# A nanobody against a SpoIIAA-like protein

The starting design is a nanobody that lies across a mostly helical face of its target, a SpoIIAA-like protein from Kordiimonas. All structures and binding outcomes here are computed predictions, not measurements.

Target: MAIDLTWMDDCVEVHVDGDFPNQMVAMNKAITGDPRHKKISRMLINALDADHFYADDHLVGTMAEMDVMAYDGAPRMRLAVVTDNPKMAGIVQTYAAHYESLKPGAVVSKVFDNLAEARVWLRT

Starting design: QVQLQESGGGSVQAGGSLKLSCAASGRVSISDGVGWFRQAPGQDREFVATILWKDSTFYADSVKGRFTISRDNAKNTGYLQMNSLKPEDTAVYYCAAASLRYRGPFAWFEYWGQGTQVTVSS

Numbering runs sequentially along each chain. The binder's CDR3 loop reaches among hydrophobic target side chains, while CDR2 rests on the helix bearing target Thr62, Glu65 and Met66. Each variant is built on and compared with the reference, the best design so far. Substitutions carry forward only when a variant becomes the reference.

## CDR3 and its neighboring loops

Binder Leu100 touches target Met69 and Ala70, and binder Phe109 touches target Thr62 and Met66. If the reference acquires Leu100→Phe and Phe109→Tyr, which way does binding move?

Prediction: Sharply downward, most likely. Phe100 keeps its partners, but Tyr109 loses target Thr62, and backbone hydrogen bonds disappear elsewhere. Either larger side chain may shift the loop.

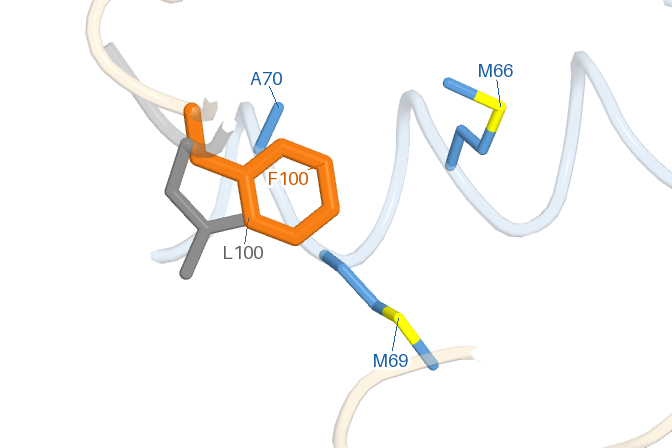
Leu100→Phe beside target Met69 and Ala70, with the old side chain gray, the new orange and target residues blue. Throughout, dashed lines are the polar contacts of just the one model drawn; the description keeps to bonds found in a majority of the models.

Binder Arg103 hydrogen-bonds with target His37 and Asp72; binder Trp108 lies against target Pro21, Val25, Leu59 and Met63. Would Arg103→Leu with Trp108→Gly help or hurt?

Prediction: Hurt badly. No reliable pose emerges, plausibly because both a polar side chain and a large hydrophobic anchor are gone.

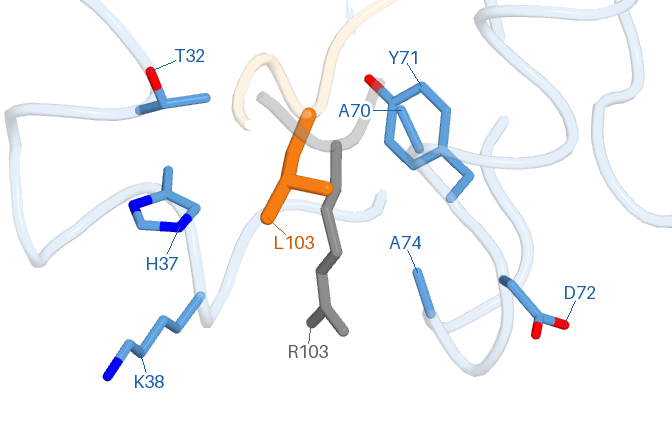
Arg103→Leu near target His37 and Asp72.

Binder Phe106 occupies a pocket including target Met24, Ile45 and Tyr95; binder Ala107 meets target Met66 and Asp67. Would Phe106→Tyr with Ala107→Val be a step backward?

Prediction: Yes, a large one, leaving the binder's placement uncertain. A buried hydroxyl or branching next to the backbone could be responsible.

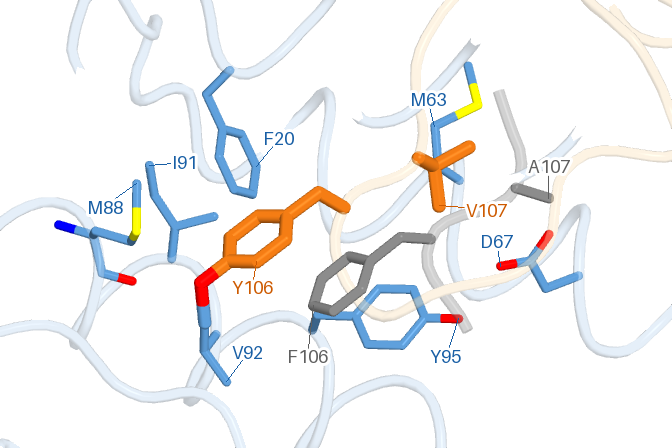
Phe106→Tyr and Ala107→Val near target Met63, Asp67 and Tyr95.

Binder Asp32 grazes target Met69, while binder Leu52 touches target Glu65, Met66 and Met69. What do Asp32→Phe and Leu52→Met mean for target engagement?

Prediction: Probably no change. Phe32 picks up target Met69 as Met52 releases it, suggesting an even trade.

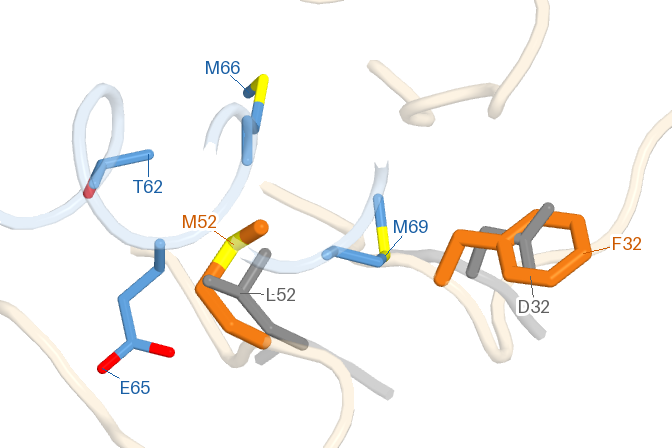
Asp32→Phe and Leu52→Met near target Glu65, Met66 and Met69.

Binder Pro105 rests on target Met43, Met77 and Leu79, and binder Ala107 on target Met66 and Asp67. Where does binding go with Pro105→Phe and Ala107→Leu?

Prediction: Probably nowhere. Phe105 adds target Tyr71, Tyr99 and Val107, and binder Leu107 adds target Asn28. Contacts lost by binder Tyr102 and Arg103 may offset these gains.

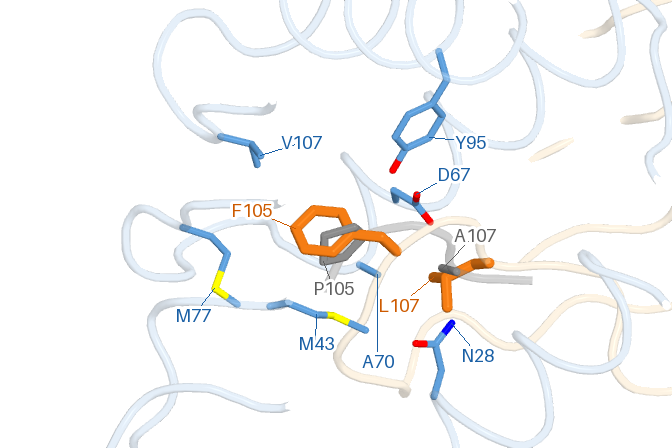
Pro105→Phe and Ala107→Leu near target Asn28, Met43 and Met77.

Binder Phe109 leans on target Thr62 and Met66. Would Phe109→Ile alone help or hurt?

Prediction: Hurt greatly, with no dependable pose. Isoleucine is also hydrophobic, so the ring's shape and reach probably matter.

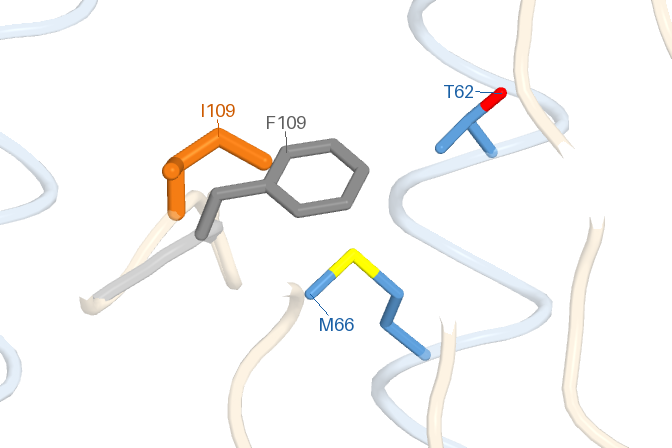
Phe109→Ile laid onto the reference pose, beside target Thr62 and Met66.

Binder Ser56 only brushes target Glu65. Would Ser56→Ala be a step backward?

Prediction: No, more like standing still. Ala56 makes no lasting contact, and the hydroxyl seems to contribute little in this reference.

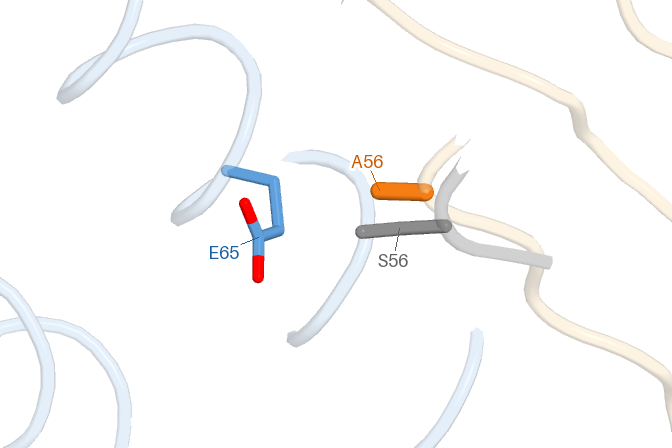
Ser56→Ala beside target Glu65.

Binder Phe58 touches target Gly61 and Glu65; binder Tyr102 touches target Met27, Asn28 and Ile31. How do Phe58→Asn and Tyr102→His affect engagement?

Prediction: Probably no real change. Asn58 hydrogen-bonds to target His58 and Thr62, while His102 keeps only target Asn28. New polar bonds may balance lost packing.

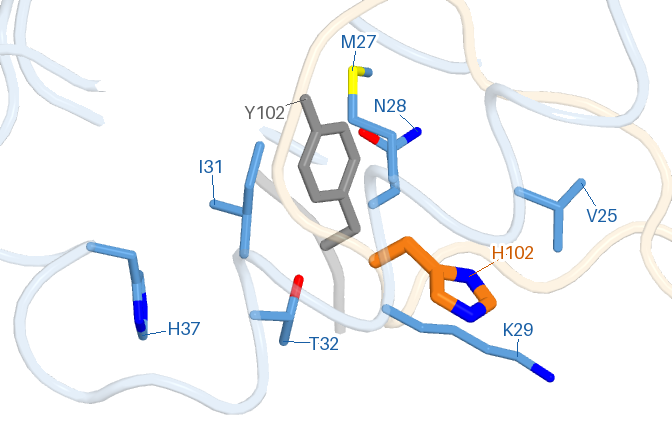
Tyr102→His near target Met27, Asn28 and Ile31.

## The hydrophobic pocket and its rim

Binder Leu100 contacts target Met69 and Ala70, and binder Ala107 sits against target Met66 and Asp67. Which way does binding move with Leu100→Met and Ala107→Asp?

Prediction: Steeply downward, most likely. The binder has no convincing placement. Repulsion between Asp107 and target Asp67 is a plausible cause, though Met100 may contribute.

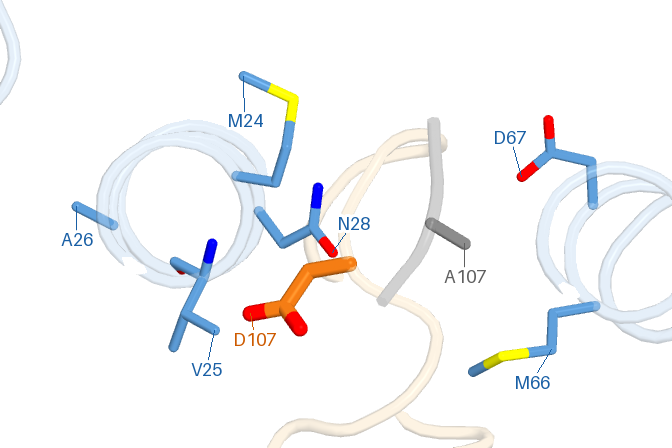
Ala107→Asp laid onto the reference pose, near target Met66 and Asp67.

Binder Leu100 lies by target Met69, and binder Phe106 reaches target Ile45, Leu79 and Val81 in the pocket. Would Leu100→Ile with Phe106→Gln help or hurt?

Prediction: Hurt. The binder adopts a different pose, with Ile100 on target Thr32, Gln106 on target Met24 and Tyr54, and both hydrogen-bonded to target Asn28. Polar glutamine probably suits the oily pocket poorly.

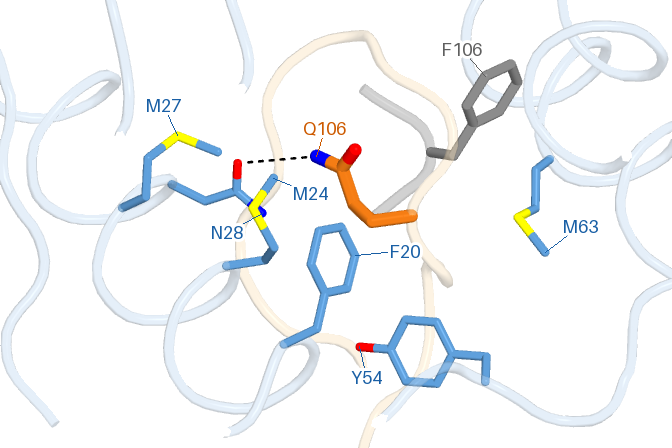
Phe106→Gln near target Met24, Asn28 and Tyr54, with the old binder laid onto the new pose.

The backbone of binder Tyr59 bonds to target His58, and binder Arg103 bonds to target His37 and Asp72. Would Tyr59→Asp with Arg103→Glu set the binder back?

Prediction: Yes, severely, and no trustworthy pose remains. Added negative charge may be unwelcome on a face bearing target Glu65, Asp67 and Asp72.

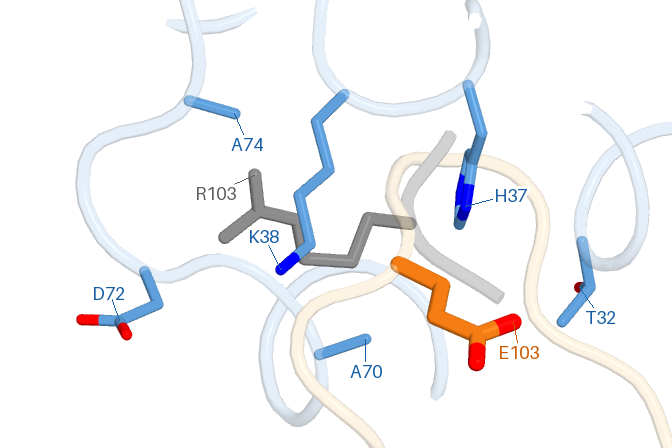
Arg103→Glu laid onto the reference pose, near target His37 and Asp72.

Binder Ala98 scarcely reaches target Met66; binder Trp108 covers target Pro21, Val25, Leu59 and Met63. What follows from Ala98→Val and Trp108→Phe?

Prediction: Probably stronger engagement, and this variant becomes the reference. Val98 settles against target Met66, while Phe108 keeps the hydrophobic partners but loses a backbone bond to target Asn28. A snugger fit at either position could explain the gain.

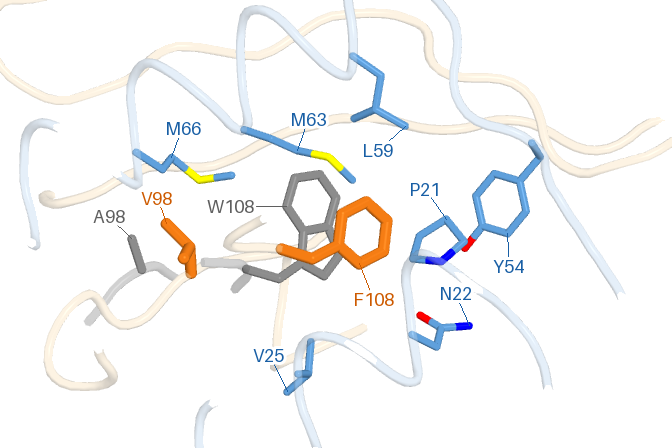
Ala98→Val and Trp108→Phe near target Pro21, Leu59 and Met66.

Binder Gly104 skims target Asp67 and Tyr71, and binder Glu110 now has no steady partner. If the reference acquires Gly104→Ser and Glu110→Asp, where does binding go?

Prediction: It probably stays flat. Ser104 hydrogen-bonds to target Asn28 and touches target Ile31, while Asp110 hardly engages. Contacts lost by binder Phe106 and Phe108 may cancel any benefit.

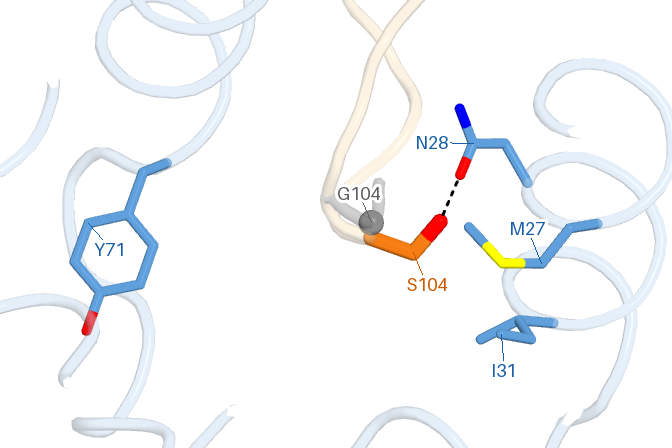
Gly104→Ser near target Asn28 and Ile31.

Binder Gly104 still makes only glancing contact with target Asp67 and Tyr71. Would Gly104→Ala help or hurt?

Prediction: Neither, really. Ala104 meets target Asn28 and Ile31, but binder Phe106 loses its backbone bond to target Tyr95. Small side chains appear tolerated here without reward.

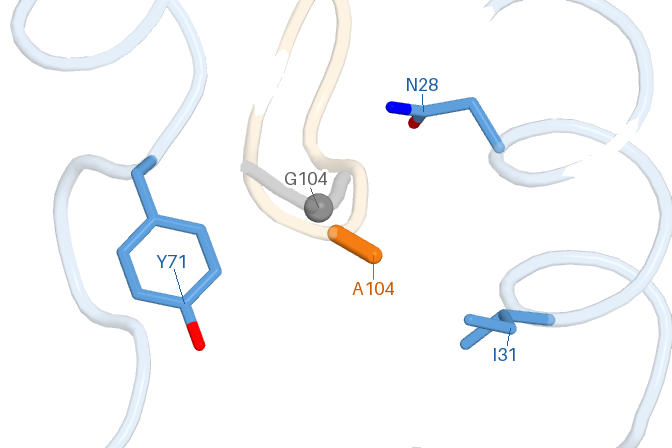
Gly104→Ala near target Asn28, Ile31 and Tyr71.

Binder Ser99 has no stable contact, whereas binder Phe108 covers target Pro21, Val25, Leu59 and Met63. Would Ser99→Asp with Phe108→Ser be a step backward?

Prediction: Yes, binding worsens greatly. Asp99 finds no partner and Ser108 only skims the patch. Lost hydrophobic packing is the likelier cause, although the two changes are not separated.

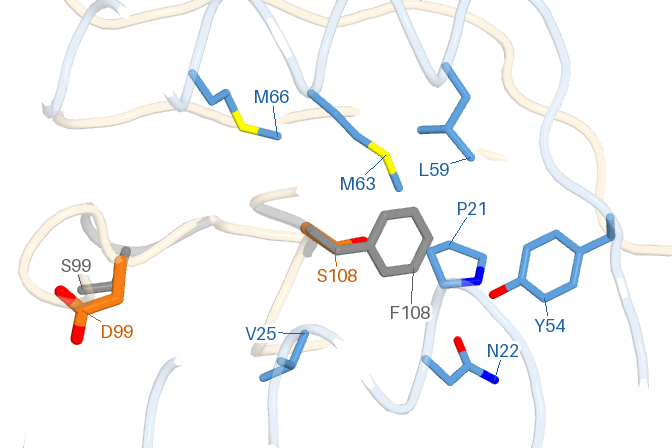
Ser99→Asp and Phe108→Ser, with target Pro21, Val25 and Met63.

## Along the Thr62–Asp67 stretch of the target helix

Binder Phe58 lies over target Gly61, Thr62 and Glu65. What does Phe58→Arg do to engagement?

Prediction: Probably strengthens it, and this variant becomes the reference. Arg58 still rests on target Gly61 and Thr62 and forms a salt bridge with target Glu65. Its long chain likely preserves packing while delivering a complementary charge.

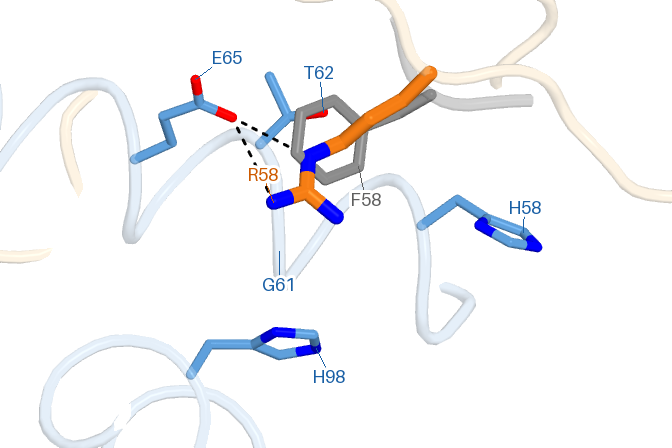
Phe58→Arg beside target Gly61, Thr62 and Glu65.

Binder Thr50 touches target Thr62, and binder Ser56 now hydrogen-bonds to target Glu65. Which way does binding move with Thr50→Val and Ser56→Gly?

Prediction: Downward, most likely. Val50 keeps its contact, but Gly56 has none, and binder Phe109 loses target Met66. Since Ala56 is neutral in the starting design, the cost may reflect the newly formed serine bond, glycine's flexibility or the missing Thr50 hydroxyl.

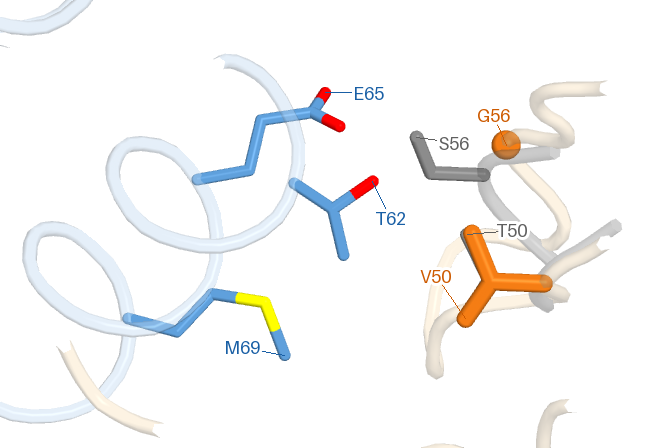
Thr50→Val and Ser56→Gly near target Thr62 and Glu65.

Binder Arg101 brushes target Thr32; binder Ala107 touches target Met66 and bonds through its backbone to target Asp67. Would Arg101→Lys with Ala107→Leu help or hurt?

Prediction: Help, and this variant becomes the reference. Lys101 stays peripheral, while Leu107 keeps both contacts and adds target Asn28. Extra packing may contribute, but Leu107 gives no gain alongside Phe105, so it cannot take sole credit.

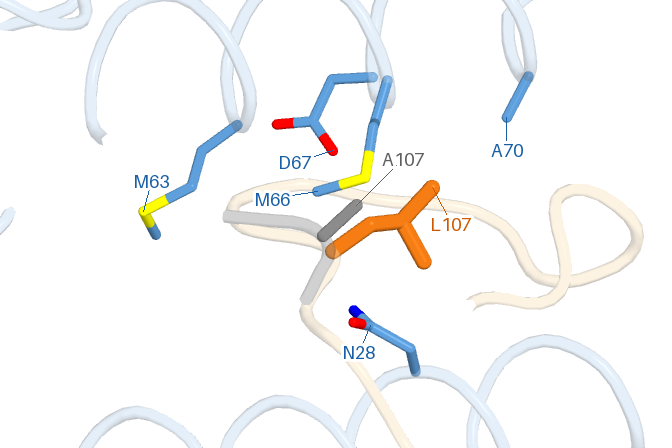
Ala107→Leu near target Asn28, Met66 and Asp67.

## The whole interface

The best design carries Phe58→Arg, Ala98→Val, Arg101→Lys, Ala107→Leu and Trp108→Phe. It has a confidently modelled interface and is predicted to bind far better than the start.

Final design: QVQLQESGGGSVQAGGSLKLSCAASGRVSISDGVGWFRQAPGQDREFVATILWKDSTRYADSVKGRFTISRDNAKNTGYLQMNSLKPEDTAVYYCAAVSLKYRGPFLFFEYWGQGTQVTVSS

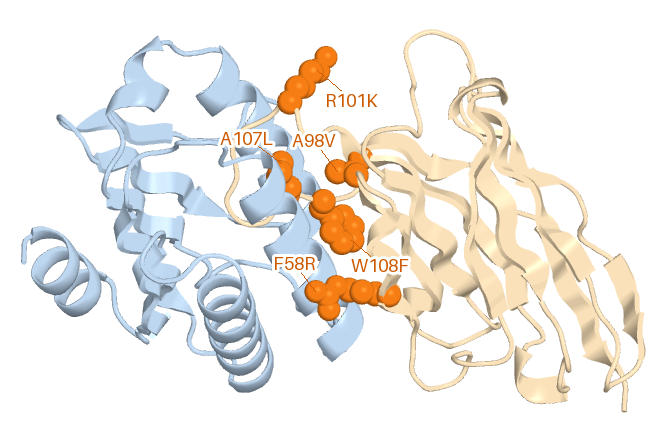
The final complex, with the target pale blue, the binder pale orange and substituted side chains as orange spheres.

The predictions favor a hydrophobic CDR3 core: binder Phe106 in the pocket, Phe108 over target Leu59 and Met63, and Phe109 on target Met66. Aliphatic side chains at binder 98 and 107 suit the surrounding surface, while the loop's backbone bonds to target Asn28 and Asp67. At the edges, the predictions favor Arg58 facing target Glu65, with binder Thr50, Ser56 and Arg103 retained.

They disfavor isoleucine at binder 109. On the less certain evidence of paired substitutions, they also argue against tiny residues at 108, polar groups on the side chains at 106 or 109, and acids at 103 or 107. Added contacts at binder 32, 104 or 105 bring no predicted gain when others are lost in exchange.